Designing a minibinder against the C2orf76 homolog

The target is the UPF0538 protein C2orf76 homolog, with this sequence: MAPEEVTITVRLIRSFEHRNFKPVVYHGVNLDQTVKEFIIFLKQDVPLRTSLPPPFRNYKYDTLKIIHQAHKSKTNELVLSLEDDDRLLLKEDSTLKAAGIASETEIAFFCEEDYKNYKANPISSW

The starting design is a helical minibinder of 64 residues: SRARRLAEFVANEMRGRKLSEAEIEEYAADAIEIGRERLSPEEFRELLRRVEAAVARQRARLRQ

Co-folded model of the target and the binder:
């Protein structure tokens, strides 16, 4: 069997509140690697990408979640759904393939602490 | 205000890192880009003022 290598888009999210994100395309991604190994790779590669401005190169991304296609069409929502964490958050011990990653999948890469804080922030005053 | 929260976000990022003068300018530019797309003209002017103040504070820290 040939290695399963695919092209995927990683959406680097610095801020959910401010909708601040940038896509990065990765070619030749080996689906047999673990999520943990891929996170380590991303943490090493992103700081080296001179096409990214320093704020995106320096941010503290640590967590991957699959971006559902349906949520891309919502104009008033953050680019990442806050639902279905049990299914869409990638577990470090899984391979990318077992986690459901395939060719042309888009995956969000973000800071878990930021995500939890944003999810917990009730909006009551408006 | 949205401008205040955005400026604070950028200020906090800069405070946690050792940045060159050029990098400080890139953080400011990124915040301004976000504000240009999302804020009203009034809010954007507030953002510019707050970001300029945050940059000044960060530059002062470089001298320490």
């Amino acid at each position: 069997m040939a290695p399963e290598e695919v092209t995927i888009t990683v959406r680097l999210i610095r801020s959910f509140e401010h909708r601040n994100f940038k896509p990065v395309v990765y070619h030749g991604v080996n689906l047999d690697q673990t999520v943990k190994e891929f996170i380590i790779f991303l943490k090493q590669d992103v700081p080296l990408r001179t096409s990214l401005p320093p704020p995106f190169r320096n941010y503290k991304y640590d967590t991957l979640k699959i971006i559902h296609q349906a949520h891309k069409s919502k104009t008033n929502e953050l680019v990442l759904s806050l639902e279905d964490d049990d299914r869409l958050l990638l577990k470090e011990d899984s391979t990318l393939k077992a986690a459901g990653i395939a060719s042309e999948t888009e995956i969000a890469f973000f800071c878990e602490e930021d995500y939890k804080n944003y999810k917990a922030n009730p909006i009551s005053s408006w | 205000s949205r401008a205040r929260r955005l400026a604070e976000f950028v200020a906090n990022e800069m405070r946690g890192r050792k940045l060159s003068e050029a990098e400080i300018e890139e953080y400011a530019a990124d915040a301004i880009e976000i504000g240009r797309e999302r804020l009203s003209p009034e809010e954007f002017r507030e953002l510019l003022r707050r970001v300029e103040a945050a940059v000044a504070r960060q530059r002062a820290r470089l001298r320490q």

The site on the target includes strand residues R14, S15 and N20, with loop residues E17, H18 and R19 between them. Nearby lie a helical stretch bearing P54, P55 and N58, and further loop residues such as Y59, S125 and W126.

All structures here are computed, and every verdict on binding comes from scoring a predicted interface, not from measurement. Each mutant is made from the best design so far and compared with it. Edits always refer to binder residues.

Q: What happens with E13->V in the first helix and Y27->D in the second?

A: Predicted affinity falls sharply, and the mutant has no reliable placement on the target. E13 forms a salt bridge with target R14 and touches Y59, while Y27 lies against target P54 and P55 and hydrogen-bonds to N58. Valine lacks the charge and aspartate the ring, so either loss could be responsible.

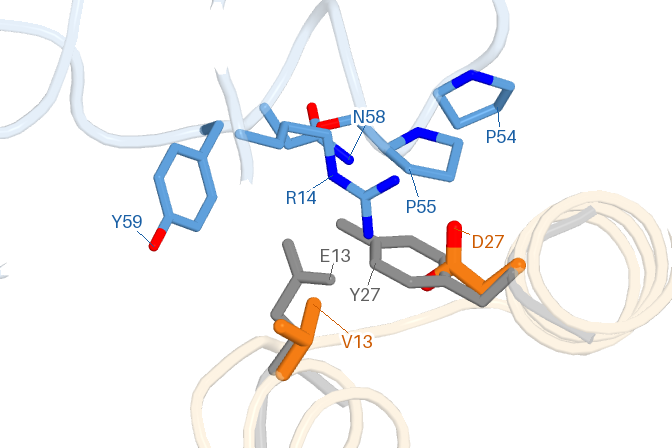
Y27->D and E13->V are laid onto the earlier pose, with old side chains gray, new ones orange, and target R14, P54, P55, N58 and Y59 blue. Throughout, dashed lines are the polar contacts of just the one model drawn; the discussion ignores those that don't recur across predictions.

Q: How do two methionines in the second helix fare, E26->M and I34->M?

A: The mutant scores far below the starting design. Originally E26 rests against target P54 and I34 against target N20, but now no binding arrangement is convincing. Flexible methionine may fit these places less well, though the two effects cannot be separated.

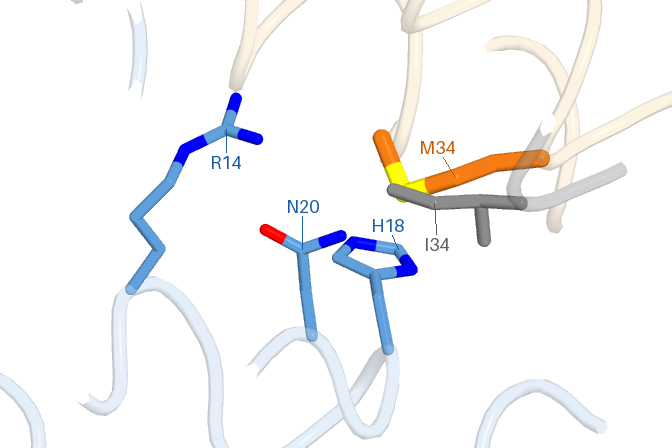
I34->M is shown with target R14, H18 and N20.

Q: What about L6->K, in the first helix, with Y27->T?

A: The pair is expected to reduce affinity greatly, and its docking is uncertain. Lysine brings a charge where leucine offers a nonpolar surface to target H18. Threonine is probably too short to cover the target's prolines and reach N58 as tyrosine does.

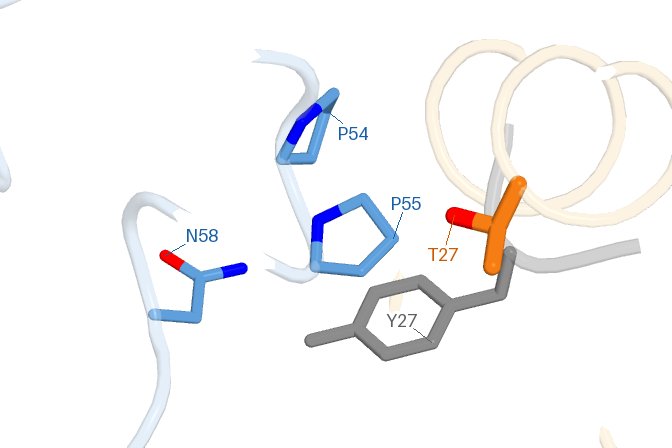
Y27->T is overlaid on the earlier pose beside target P54, P55 and N58.

Q: And if the same positions take L6->T and Y27->N?

A: This mutant underperforms badly in silico, with no settled position. Both replacements are neutral, so added charge is not needed for a large loss. Smaller polar groups plausibly give up the packing against target H18, P54 and P55.

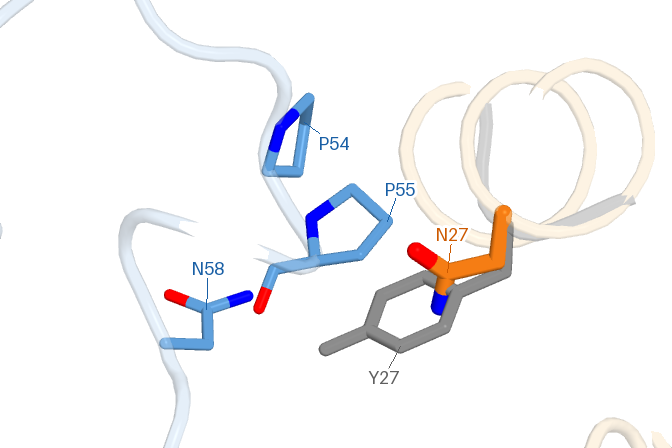
Y27->N is set on the earlier pose with target P54, P55 and N58.

Q: What follows from combining E13->V with D30->Y?

A: Predicted affinity drops steeply, and no dependable complex emerges. E13 and D30 reach from different helices to form salt bridges with target R14, and D30 also touches target P55. Removing both acids likely leaves that arginine without a charged partner on the binder.

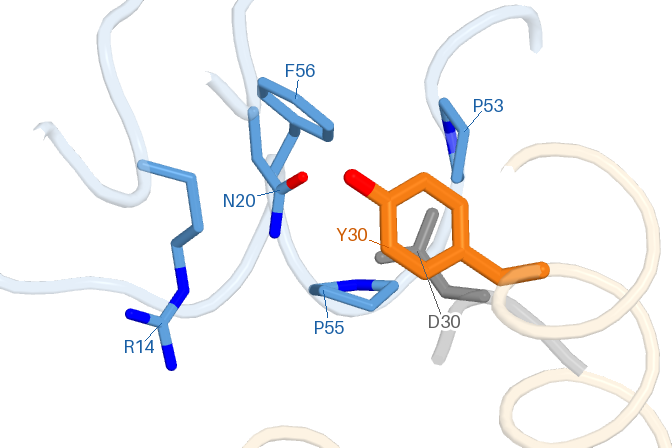
D30->Y appears among target R14, N20, P53, P55 and F56.

Q: What does R17->Y do in the loop between the helices?

A: It scores far below the starting design, leaving the binding mode unresolved. Binder R17 lies along target N58 and hydrogen-bonds to its backbone. A large, rigid ring might be harder to accommodate, but there are no trustworthy new contacts to confirm that.

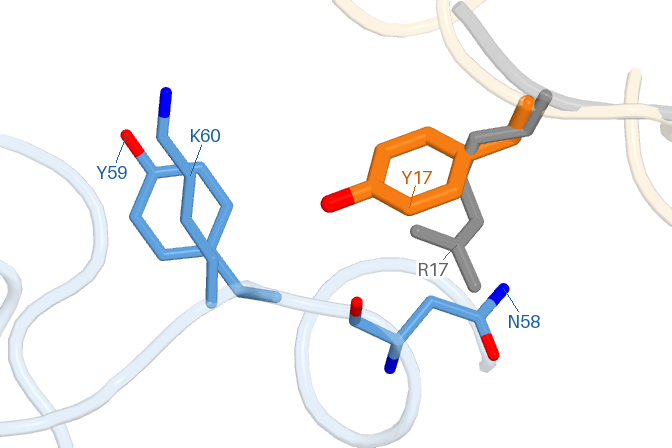
R17->Y is superimposed on the earlier pose near target N58, Y59 and K60.

Q: How does F9->H together with I34->F turn out?

A: A large reduction in affinity is expected, and the binder cannot be placed with confidence. F9, on the first helix, nestles among target R14, S15, H18 and Y59. Histidine makes that ring smaller and more polar, while phenylalanine at 34 adds bulk beside target N20. Either could disturb the fit.

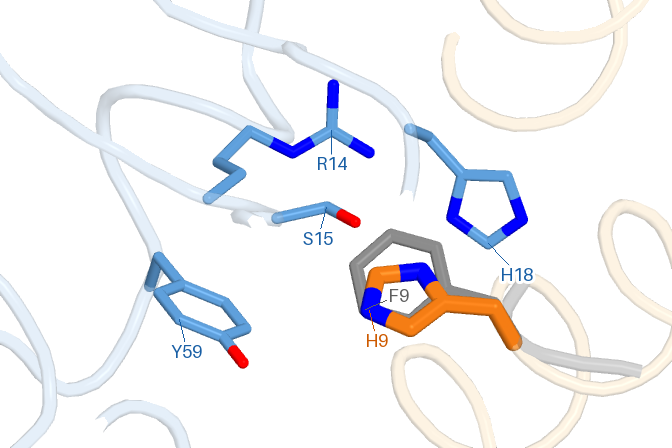
F9->H is drawn with target R14, S15, H18 and Y59.

Q: Suppose the first helix takes R5->G and F9->T. What then?

A: The mutant heavily underperforms the starting design in silico and finds no clear pose. Glycine cannot keep the salt bridge from R5 to target E17, and it tends to loosen helices. Threonine supplies little of the surface that F9 presents to target H18 and Y59.

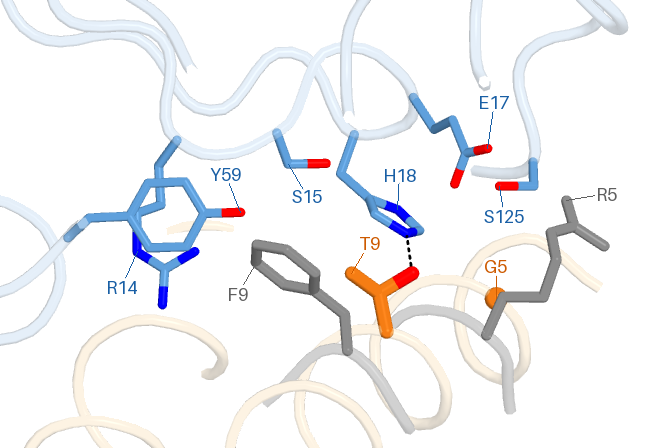
F9->T and R5->G are shown with target R14, S15, E17, H18, Y59 and S125.

Q: What is the effect of I34->D alone?

A: Predicted affinity plunges, and the docking becomes unreliable. A branched hydrocarbon against target N20 gives way to a short acid. Aspartate is costly to shield from water and poor at forming helices, and either property could explain the loss.

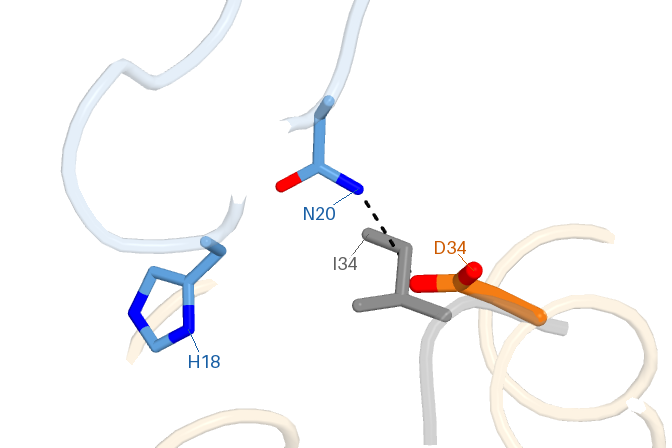
I34->D is seen beside target H18 and N20.

Q: How does Y27->I compare?

A: It scores far below the starting design, without a credible bound arrangement. This edit isolates position 27 and suggests that hydrophobicity is not enough. Like aspartate, threonine and asparagine, isoleucine lacks a flat ring for target P54 and P55 and a far-reaching hydroxyl for N58.

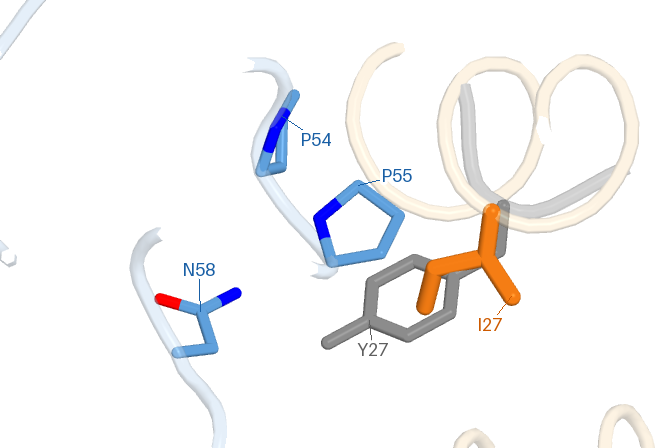
Y27->I is laid onto the earlier pose by target P54, P55 and N58.

Q: What comes of two isoleucines, F9->I and D30->I?

A: They are expected to reduce affinity severely, and the placement is again doubtful. Target R14 stands to lose both a neighbouring ring and a salt bridge. Isoleucine can recreate neither, though the share of each edit is unknown.

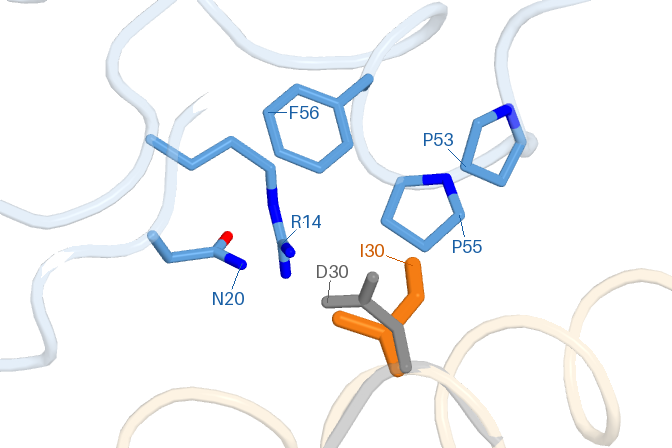
D30->I is overlaid on the earlier pose among target R14, N20, P53, P55 and F56.

Q: What if R17->Y is accompanied by E23->S in the second helix?

A: The mutant scores below the starting design. Y17 keeps the contact and backbone hydrogen bond with target N58, but the short S23 only grazes target P54, where E23 rests. Elsewhere, binder R2 gains contact with target S125, binder L6 and I34 meet target W126, and binder R38 leaves target R19. Tyrosine can evidently fit at 17, and these contacts do not establish why adding serine softens the loss seen with R17->Y alone.

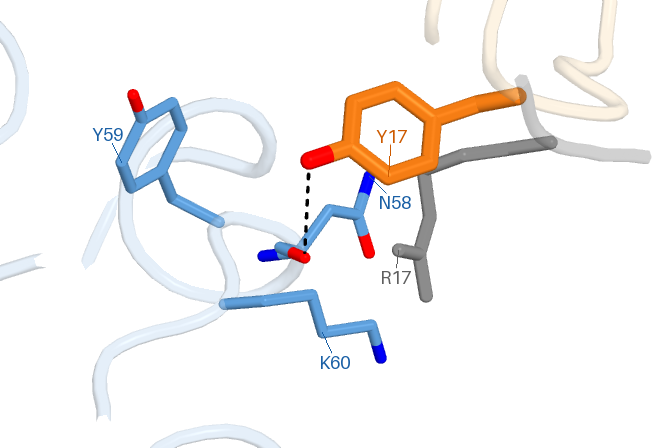
R17->Y appears with target N58, Y59 and K60.

Q: Where does L6->S leave the design?

A: Predicted affinity falls a long way, with no well-defined complex. Serine removes most of the nonpolar surface that leucine sets against target H18. That modest contact appears to matter, a reading consistent with the lysine and threonine mutants.

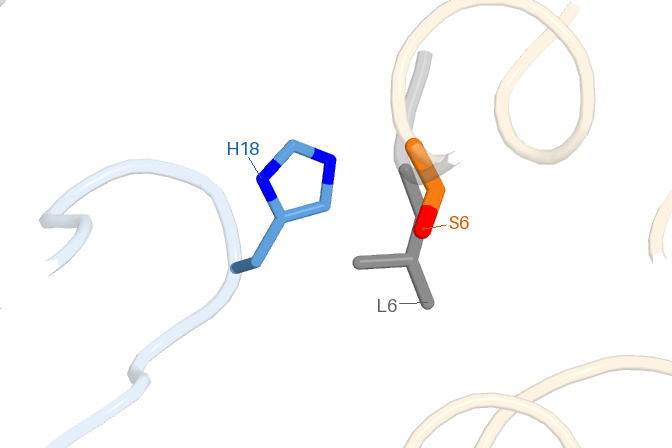
L6->S is shown next to target H18.

Q: What does histidine do in the loop, as R17->H?

A: It is expected to enhance affinity, and this mutant becomes the best design so far, so H17 is carried forward. Histidine still lies against target N58 but lacks arginine's hydrogen bond to the backbone. Its compact ring may suit the loop better than arginine or tyrosine, though the contacts alone do not explain the gain.

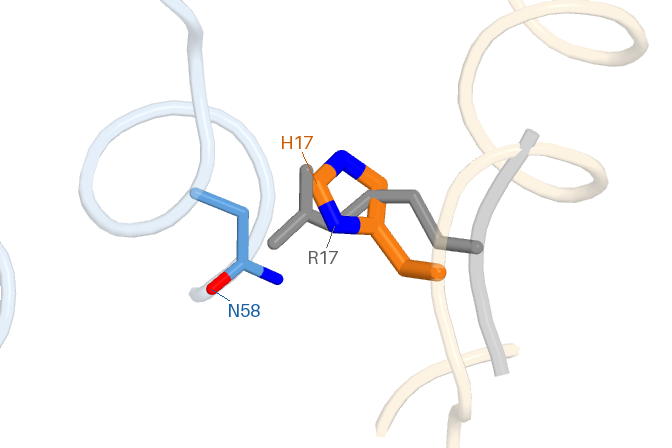
R17->H is shown next to target N58.

Q: With H17 in place, what does F9->Y bring?

A: The mutant scores far below the best design so far. Y9 retains phenylalanine's contacts with target S15 and H18 but loses those with R14 and Y59. Tyrosine adds only a hydroxyl, which suggests a snug space with little tolerance for extra length or polarity.

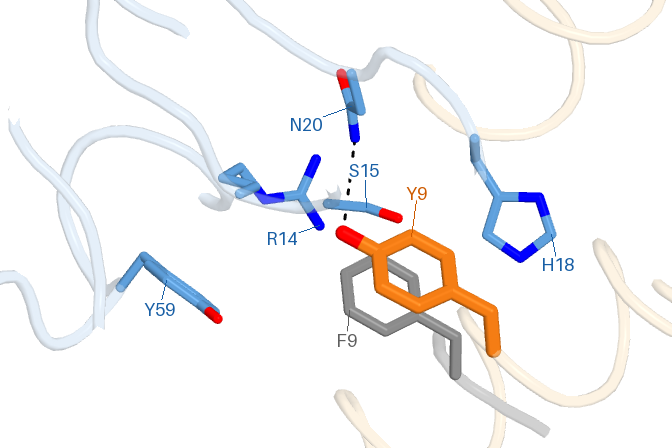
F9->Y is drawn among target R14, S15, H18, N20 and Y59.

Q: How do F9->L and E23->V fare together?

A: They underperform by a wide margin in silico, and the binder's position is uncertain. Leucine is nonpolar but lacks the flat face that F9 offers target R14, H18 and Y59. Valine shortens the side chain that meets target P54 and is less suited to a helix, so it may contribute too.

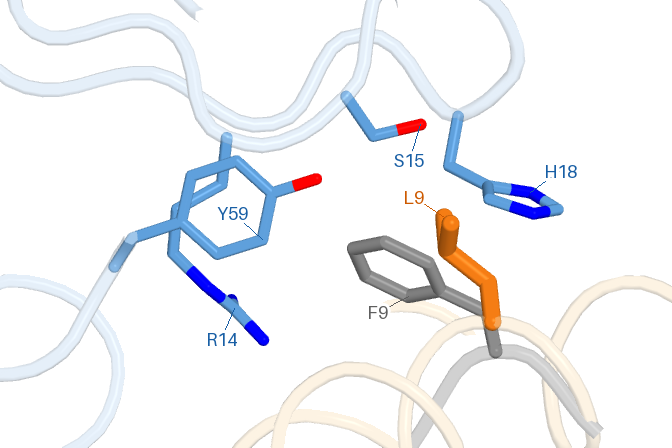
F9->L is set on the earlier pose with target R14, S15, H18 and Y59.

Q: What about R5->L by itself?

A: Predicted affinity falls steeply, and no pose is trustworthy. Leucine, unlike the earlier glycine, suits a helix, so the likelier cause is the missing salt bridge between binder R5 and target E17.

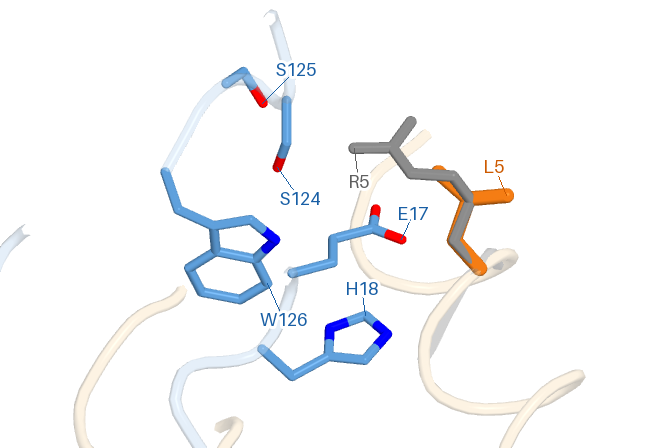
R5->L is superimposed on the earlier pose near target E17, H18, S124, S125 and W126.

Q: At the end of the second helix, what does R38->Y do?

A: It is expected to reduce affinity. In the best design so far, R38 touches target R19 and W126, which puts two positive charges close together. Tyrosine removes that pairing and stays against W126, but loses contact with R19. The lost packing may outweigh any relief from repulsion.

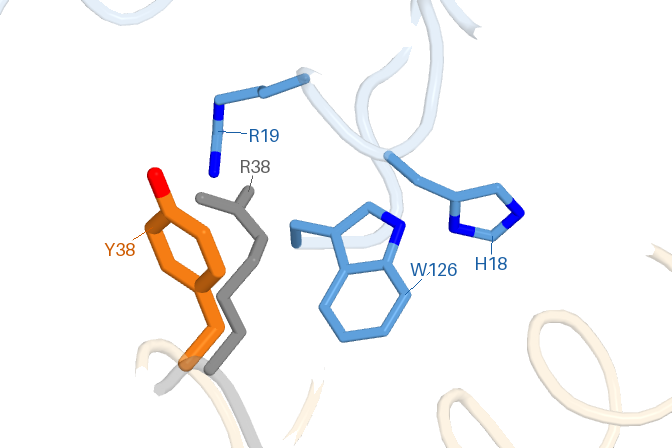
R38->Y appears with target H18, R19 and W126.

Q: And R38->W, with L39->Y in the adjoining loop?

A: Predicted affinity rises, and both edits are kept. W38 lies against target R19 and W126 without bringing a like charge, whereas Y39 gives up leucine's contact with W126 and finds no consistent partner. Tryptophan's broad ring may span what tyrosine at 38 cannot, but neither edit is tested alone, so the gain belongs to the pair.

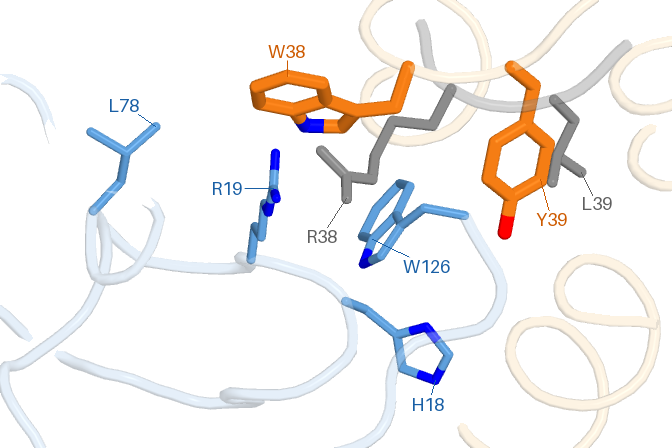
R38->W and L39->Y are shown with target H18, R19, L78 and W126.

The best design overall carries R17->H, R38->W and L39->Y. It scores far above the starting design and has a confidently predicted interface. Its sequence is: SRARRLAEFVANEMRGHKLSEAEIEEYAADAIEIGREWYSPEEFRELLRRVEAAVARQRARLRQ

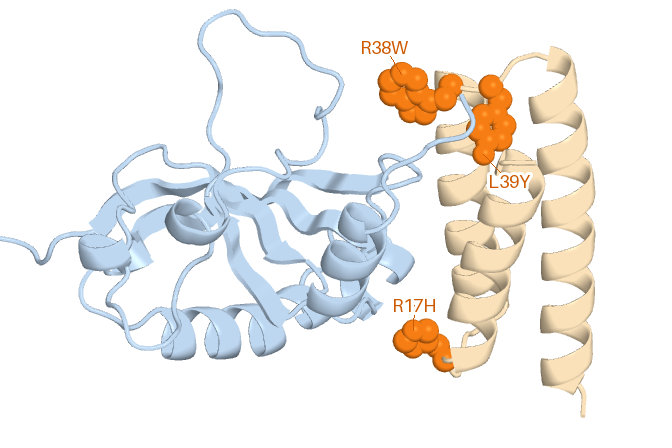
The whole final complex shows the target in pale blue and the binder in pale orange, with the side chains from R17->H, R38->W and L39->Y as orange spheres.

The predictions favor a binder that keeps two particular rings: phenylalanine at 9, among target R14, S15, H18 and Y59, and tyrosine at 27, across target P54 and P55 with a hydrogen bond to N58. They favor nonpolar support from binder L6 and I34 around target H18 and N20, and complementary charges, with binder R5 facing target E17 and binder E13 and D30 facing target R14. The case for those acids, and for binder E23 and E26 beside target P54, rests on paired edits and is less certain.

At the edges, the predictions prefer a compact histidine at 17 against target N58, and tryptophan at 38, accompanied by Y39, to cover target R19 and W126. They argue against small polar or charged replacements at binder positions 6 and 34, against removing the salt bridges, and against assuming that any hydrophobic or aromatic side chain will serve at 9 or 27.